Our target is a protein from Bacillota, annotated as a putative Se/S carrier protein-like domain-containing protein. The site we are looking at spans a polar helix and a neighbouring strand, and the binder is an antibody Fv with a heavy chain (HC) and a light chain (LC).

Here is the target: MATEDCVIIFPNITYAMKFERKIKETNISVKMIPVPRSISSSCGVCGKFDCANETEIEKLCQEADVRHDGIYRVYKEK

And here is the starting design: VH: EVQLLESGGGLVQPGGSLRLSCAASGFDIEYAEMMWVRQAPGKGLEWVSGIEGEGDSTVYADSVKGRFTISRDNSKNTLYLQMNSLRAEDTAVYYCAYKSPGRSPRSGFDIWGQGTMVTVSS VL: DIQMTQSPSTLSASVGDRVTITCRASQSIFIYLAWYQQKPGKAPKLLIYKASNLQSGVPSRFSGSGSGTEFTLTISSLQPDDFATYYCQQNSDGYTFGQGTKVEIK

Modelled complex:
């Protein structure tokens, strides 16, 4: 059974750290993990979250001026 | 390589039914966000129906609610549009489209079929 | 359904012109807007997603902006390949399209 996990990637570690600080002020469940090999990223750390929270994550980034390089779906591997 | 191929179009009388198929190759459709879009001759694009995510959440344009049903059969890697109670204004080229695997939710639709023509006429 | 209104409906322009097309939503769609290009007899081609993200393979002369209810597609220097019809599409609640903007040579 595949899950609907999403990852948000960042241009550098500074924005990843800023994101982590801002997300901790919320009730949104995000786990900071290494970027999956299938995704090209300038920063090796991304935030993993339930895709249902995509809009809340995008709004947080817009409101807090957290630059990111996109959100991607991640499917469980066999 | 990723491809979508629509089929099942044709000529049908008002009040009739058709089922359109959209066969996908090069990827699995199971969790994909997909839609049907139609375009009447000489007119603009009109969204018809969408299906997304685990659990196959479906949405319909107001113009087709209650008459059209979107579904997919993951074992056949095929998206369907069941069209009932067809009207003359349903005459259009019908496209299927979806988001490439790995695209985030609510991104645009980057993979399109070639379309299949549906003509509703007496 | 969320209604999407494009402006203008038709635009005449010359090669090299800066072209701007606007799209208004009947309610906030945040950033969930896509732009498509369509040529006669062809399926639409995605240009921009989530208001401002350029689709892979699309020339950098295309750009998008906006949030909430107003959005803009800009072609910085119109090329012969750009004469086509352009559609906005919201991806917030359903996937409704604007009525289209035809860009014609003049």

Numbering runs sequentially along each chain, without an antibody scheme, and residues not assigned to HC or LC belong to the target. Every structure and binding effect we discuss is computed, not measured.

At the start, the LC faces the target helix at E54, T55, E58, K59 and Q62, while the third HC loop, CDR-H3, meets the strand around I71 and R73. Each round edits the best design so far, the incumbent, and is judged against it.

## Round 1: HC E33K

We begin in CDR-H1, where HC E33K reverses the charge of a residue salt-bridged to R73. The edit is predicted to be tolerated, without a gain, so the incumbent stays. The lysine pairs with E4 but sits close to the positive R73, and those effects may cancel.

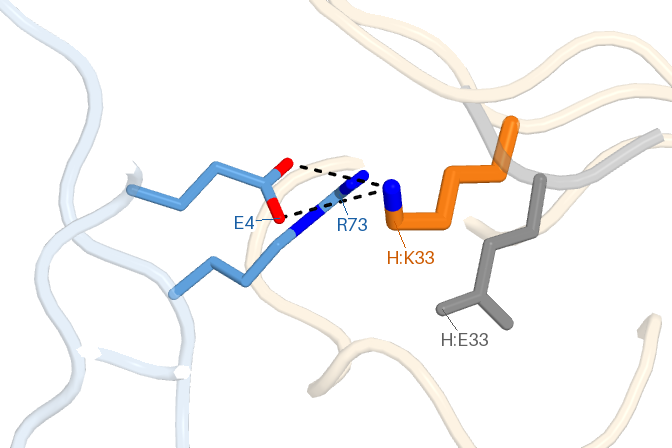
HC E33K beside E4 and R73, with the old side chain gray, the new one orange and target residues blue. In every panel, a dashed line is a polar contact in that particular model; the description keeps to bonds found in a majority of the models.

## Round 2: LC Y32K

LC Y32, in CDR-L1, rests against T55 and hydrogen-bonds to it. With LC Y32K, the design ranks far worse and is dropped. No reliable binding pose emerges, so we can only suppose that a flexible, charged chain cannot replace the ring and its hydroxyl.

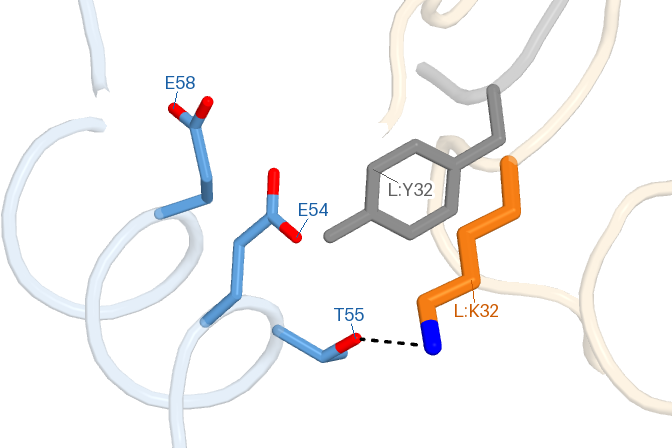
LC Y32K with target E54, T55 and E58.

## Round 3: HC E54I

HC E54I removes a CDR-H2 carboxylate lying near the target's like-charged E4. Predicted binding is about the same, and we keep the incumbent. The isoleucine contacts E4, and HC R103 gains a backbone hydrogen bond to R73. Perhaps the original repulsion costs little.

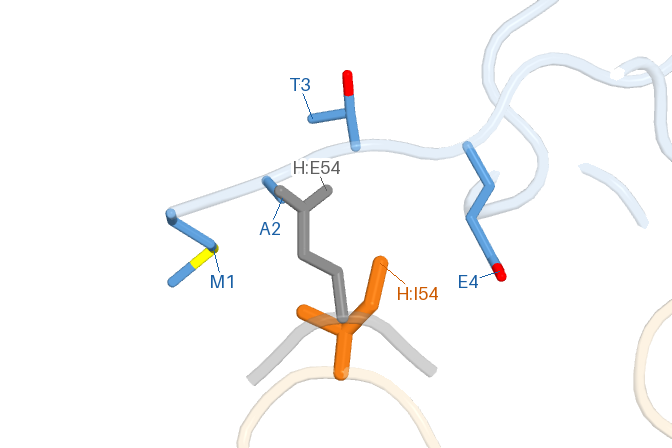
HC E54I with target M1, A2, T3 and E4.

## Round 4: LC K50R

LC K50, in CDR-L2, forms salt bridges with target E54 and E58, and LC K50R preserves its charge. The edit is predicted to be severely damaging and is discarded. The complex cannot be modelled with confidence, but charge alone seems insufficient here; arginine's broader tip may not fit.

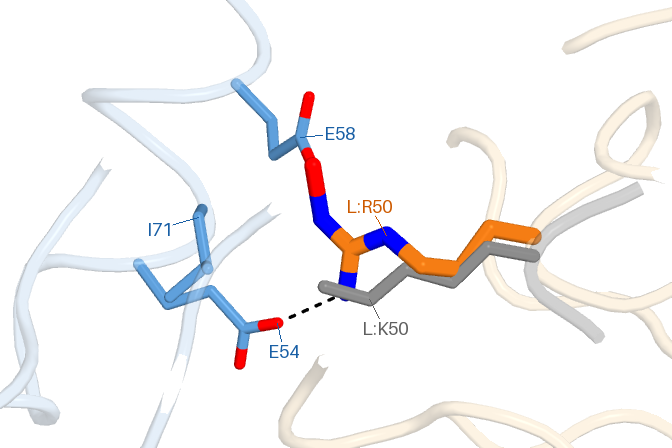
LC K50R with target E54, E58 and I71.

## Round 5: HC G102P, R103L and P105T

Now CDR-H3 receives HC G102P, HC R103L and HC P105T together. Beforehand, the glycine shares a backbone hydrogen bond with R73, the arginine grazes R73, and the proline lies against target E54 and R73. The variant is predicted to bind better and becomes the incumbent.

HC T105 hydrogen-bonds to target E54, pairs its backbone with that of I71, and nestles against I71, Y72 and R73. HC P102 and HC L103 only brush Y72. Elsewhere, the gains include a salt bridge from HC E52 to R73, while LC K50 loses its bridge to target E54. Threonine offers a hydroxyl and a backbone NH that proline lacks, which plausibly helps, but we cannot divide the credit among these edits.

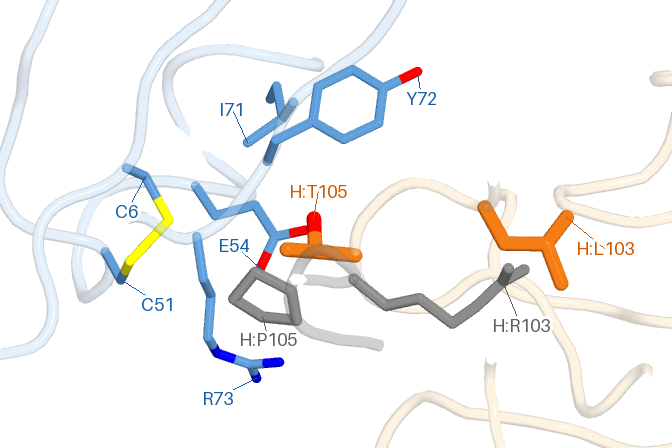
HC P105T and HC R103L with target C6, C51, E54, I71, Y72 and R73.

## Round 6: HC E33Q, HC E54P and LC F30Y

HC E33Q neutralizes a salt-bridge partner of R73, HC E54P alters a residue currently without stable contact, and LC F30Y adds a hydroxyl to a ring lying on T55, E58 and K59. The combination ranks far worse and is set aside. Without a dependable pose, we cannot tell which edit is responsible.

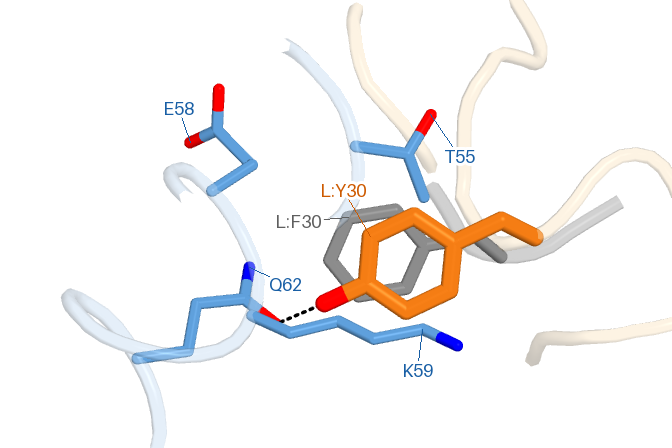
LC F30Y with target T55, E58, K59 and Q62.

## Round 7: HC S104L

HC S104L puts a larger, nonpolar side chain where serine touches G70, I71 and Y72. This design is predicted to bind much more tightly, and we carry it forward.

The leucine covers G70 and Y72. Next door, HC L103 now contacts R73 and forms a backbone-to-backbone hydrogen bond with it. HC E54 reaches Y75, although HC Y31 loses a backbone hydrogen bond there. Because G70 has no side chain, it probably leaves a hollow that leucine can fill, settling the loop along the strand.

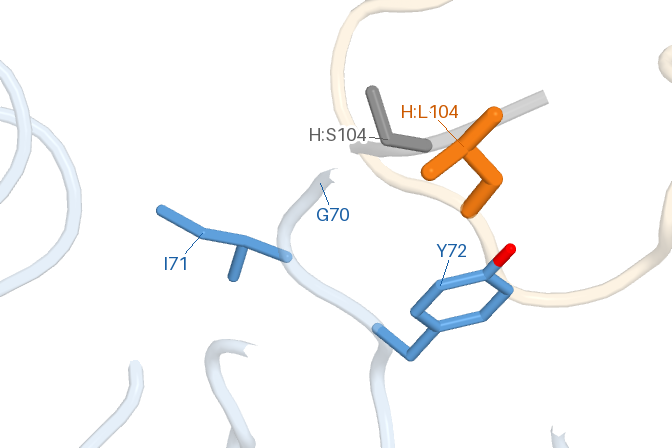
HC S104L with target G70, I71 and Y72.

## Round 8: HC L103G

Besides its backbone bond, HC L103 leans on R73 and Y75, and HC L103G removes that side chain. The edit is predicted to be advantageous and joins the incumbent. Only the backbone bond to R73 remains, so contacts do not explain the gain. Glycine's flexibility may let the loop make that bond with less strain.

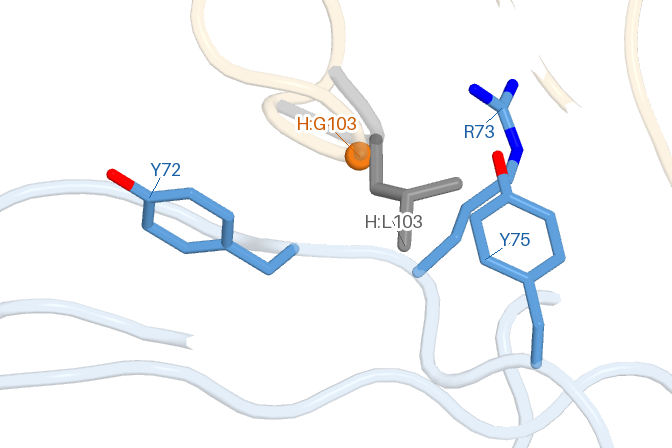
HC L103G with target Y72, R73 and Y75.

## Round 9: LC F30D

Back at the helix, LC F30D replaces a ring spread across T55, E58, K59 and Q62. The variant is predicted to bind far more weakly and is rejected. It has no trustworthy pose; a short aspartate presumably gives up the broad contact and may also repel E58.

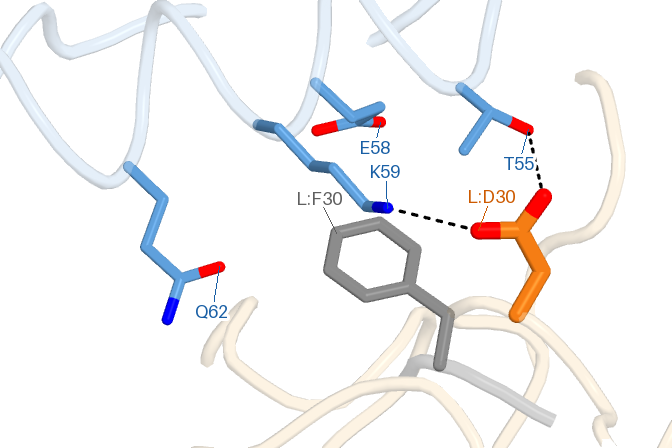
LC F30D with target T55, E58, K59 and Q62.

## Round 10: HC P101W, LC I31N and LC Y32L

HC P101W enlarges a residue touching Y72, LC I31N makes a neighbour of E58 polar, and LC Y32L removes a hydrogen bond to T55. Together they are predicted to be highly damaging, and the incumbent stands. The binder cannot be placed reliably. Crowding at the strand and lost helix contacts are both possible causes.

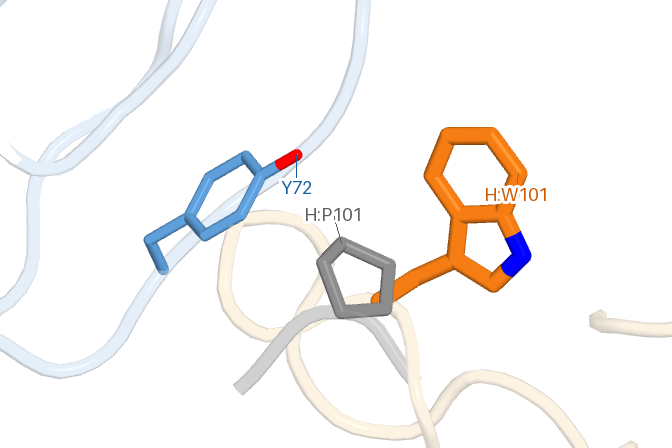
HC P101W near target Y72, with the variant laid onto the earlier design's pose.

## Round 11: HC G53R

HC G53R adds a long, positive side chain where a CDR-H2 glycine just reaches Y75. It ranks about level with the incumbent and is not adopted. The arginine finds no lasting target partner, and HC E52 loses its salt bridge to R73, which suggests that this bridge is dispensable.

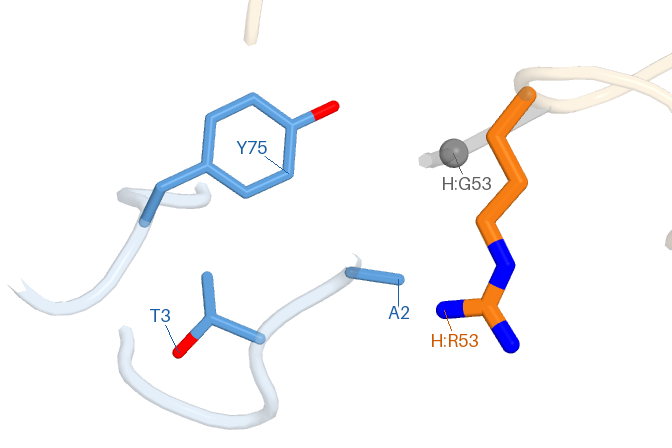
HC G53R with target A2, T3 and Y75.

## Round 12: HC E30Y, LC F30T and LC I31Q

HC E30Y changes a residue that skims K78, LC F30T replaces the ring across the helix, and LC I31Q replaces the isoleucine against E58. The design ranks far worse, so none is kept. HC Y30 makes no stable contact, LC T30 only grazes T55, and LC Q31 hardly meets E58 and Q62. Lost helix packing is the likely cause, though no edit is isolated.

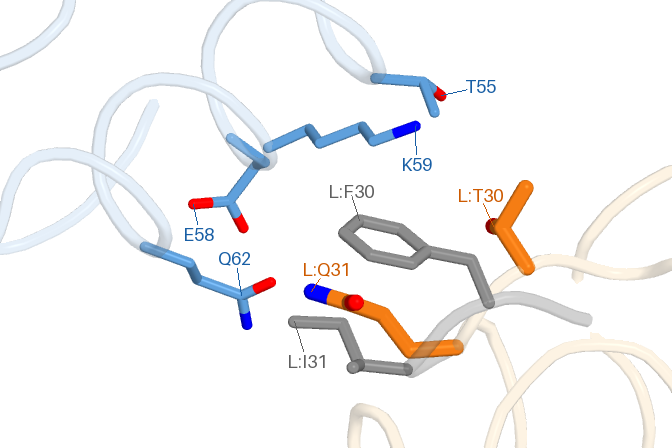
LC F30T and LC I31Q with target T55, E58, K59 and Q62.

## Round 13: HC P102F, HC G103L and LC F30Y

HC P102F replaces a proline that brushes Y72, HC G103L restores leucine at the backbone bond to R73, and LC F30Y again modifies the ring on the helix. This variant is predicted to bind much worse and is dropped.

HC F102 has no steady partner, while HC L103 keeps the backbone bond and touches Y72 and Y75. LC Y30 hydrogen-bonds to Q62 and the K59 backbone, but neither it nor LC I31 now packs against E58, and HC R106 loses its packing against target E54. The new bonds apparently fail to offset lost packing or a less comfortable loop.

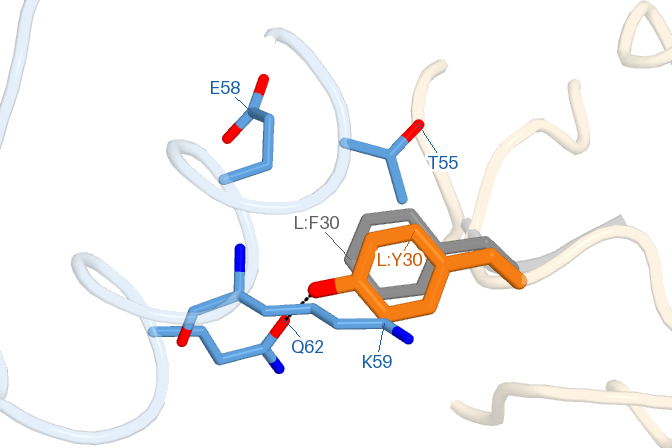
LC F30Y with target T55, E58, K59 and Q62.

## Round 14: HC Y31N

HC Y31, in CDR-H1, lies against Y75, and HC Y31N trades its ring for a small amide. The edit is predicted to be tolerated but no better, leaving the incumbent in place. Asparagine still contacts Y75, so an aromatic ring seems optional here.

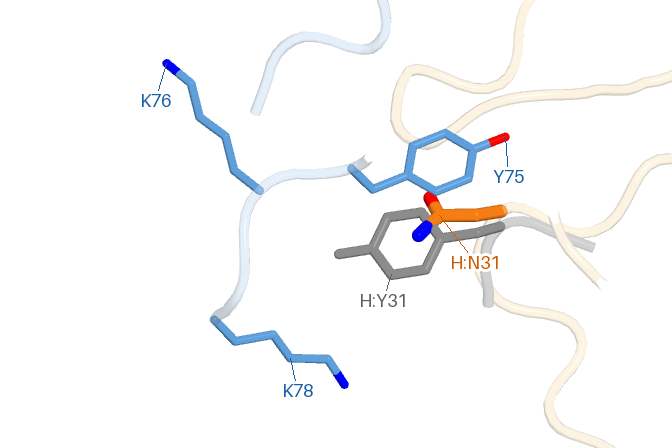
HC Y31N with target Y75, K76 and K78.

## Round 15: HC L104F

HC L104F tries an aromatic ring where leucine covers G70 and Y72. The variant is predicted to bind more weakly, so leucine stays. Phenylalanine touches the same residues, which leaves shape as a likely explanation: branched leucine may fit better than either small serine or a flat ring.

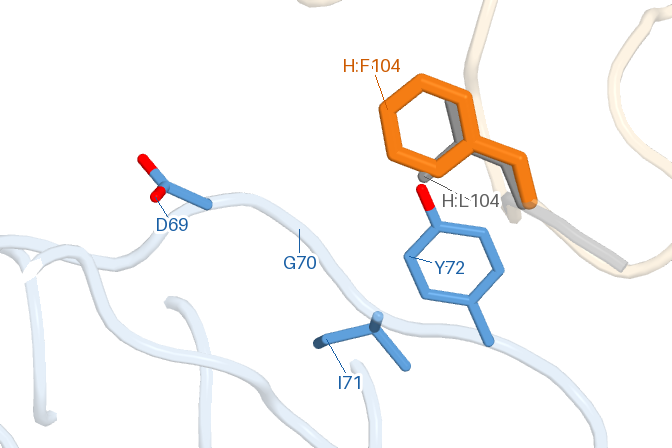
HC L104F with target D69, G70, I71 and Y72.

## Round 16: LC K50Q

LC K50Q neutralizes the lysine salt-bridged to E58. It ranks far worse and is not retained. Glutamine scarcely reaches E58, and HC R106 loses its packing against target E54. Taken with the arginine result, this suggests that both the charge and the slender shape of lysine matter.

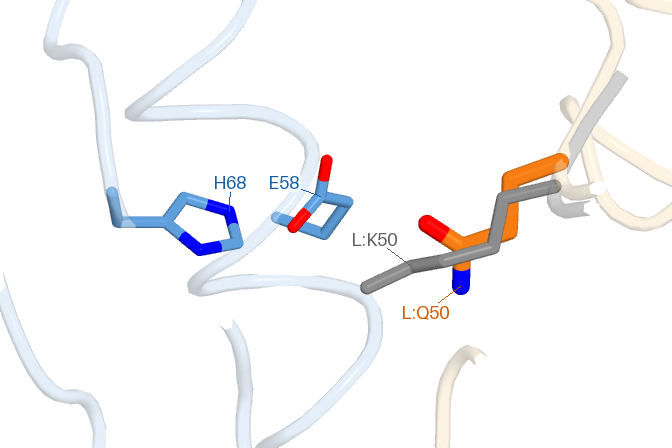
LC K50Q with target E58 and H68.

## Round 17: HC G103P

HC G103P places a rigid residue where glycine bonds to the R73 backbone. The edit is predicted to be strongly damaging, and we keep glycine. The bond survives, and there is even new packing, from HC P103 on R73 and HC P102 on Y72. Contacts thus fail to explain the loss, but backbone strain would fit glycine's advantage over both proline and leucine.

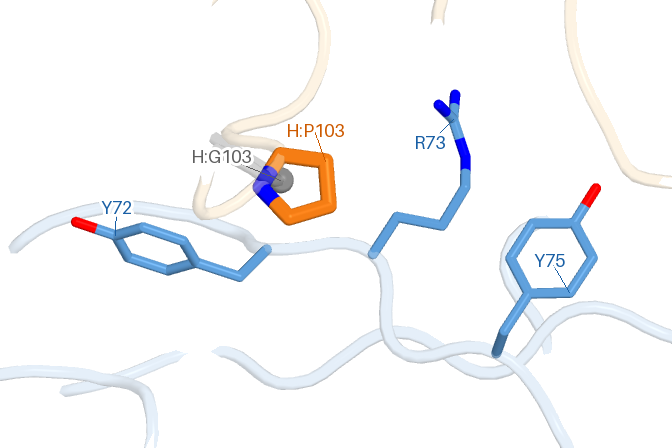
HC G103P with target Y72, R73 and Y75.

## Round 18: LC I31D

LC I31D puts a carboxylate where isoleucine rests on E58. The design is predicted to bind far worse, and the incumbent holds. There is no reliable pose to inspect, but lost packing and repulsion from E58 are reasonable suspects.

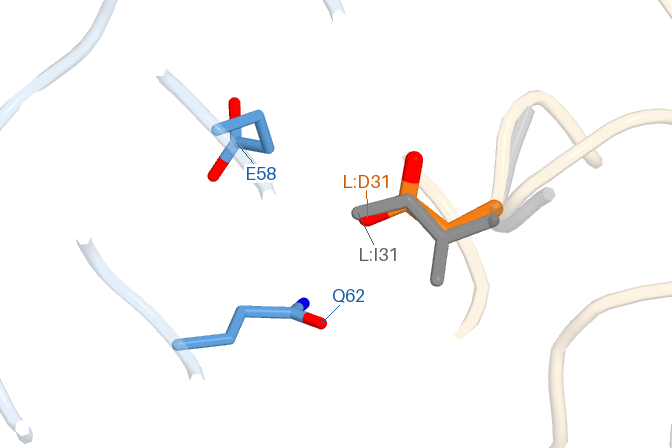
LC I31D near target E58 and Q62, with the variant laid onto the earlier design's pose.

## What this target wants

The best design overall carries HC G102P, HC R103G, HC S104L and HC P105T, with the LC unchanged, and ranks far better than the start.

Here is its sequence: VH: EVQLLESGGGLVQPGGSLRLSCAASGFDIEYAEMMWVRQAPGKGLEWVSGIEGEGDSTVYADSVKGRFTISRDNSKNTLYLQMNSLRAEDTAVYYCAYKSPPGLTRSGFDIWGQGTMVTVSS VL: DIQMTQSPSTLSASVGDRVTITCRASQSIFIYLAWYQQKPGKAPKLLIYKASNLQSGVPSRFSGSGSGTEFTLTISSLQPDDFATYYCQQNSDGYTFGQGTKVEIK

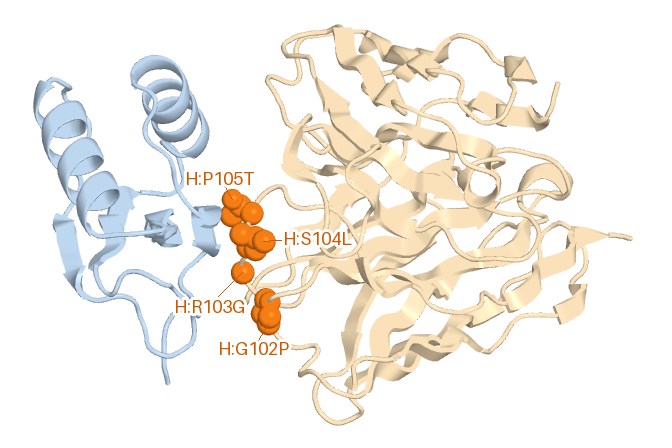
The whole final complex, with the target pale blue, the binder pale orange and side chains that differ from the start as orange spheres.

Its confidently predicted interface has two parts. Along the strand, the predictions favor a CDR-H3 that pairs backbone to backbone with I71 and R73. That means flexible glycine at HC 103 and a branched, nonpolar leucine at HC 104, over G70 and Y72. Threonine at HC 105 bonds to I71 and target E54, though it is never tested alone. In support, HC P101 meets Y72, HC R106 pairs with target E54, and HC E33 and HC E52 pair with R73, although neither bridge to R73 appears essential.

Along the helix, the predictions favor keeping phenylalanine at LC 30, nonpolar isoleucine at LC 31, hydrogen-bonding tyrosine at LC 32 and lysine at LC 50, opposite E58. Even this charged surface seems to reward packing, probably against the carbon stems of its side chains.

Single edits at HC 31, 33, 53 and 54 make little predicted difference. What the predictions tell us to avoid is acid at LC 30 or 31, lysine at LC 32, arginine or glutamine at LC 50, proline at HC 103 and a bulky ring at HC 104.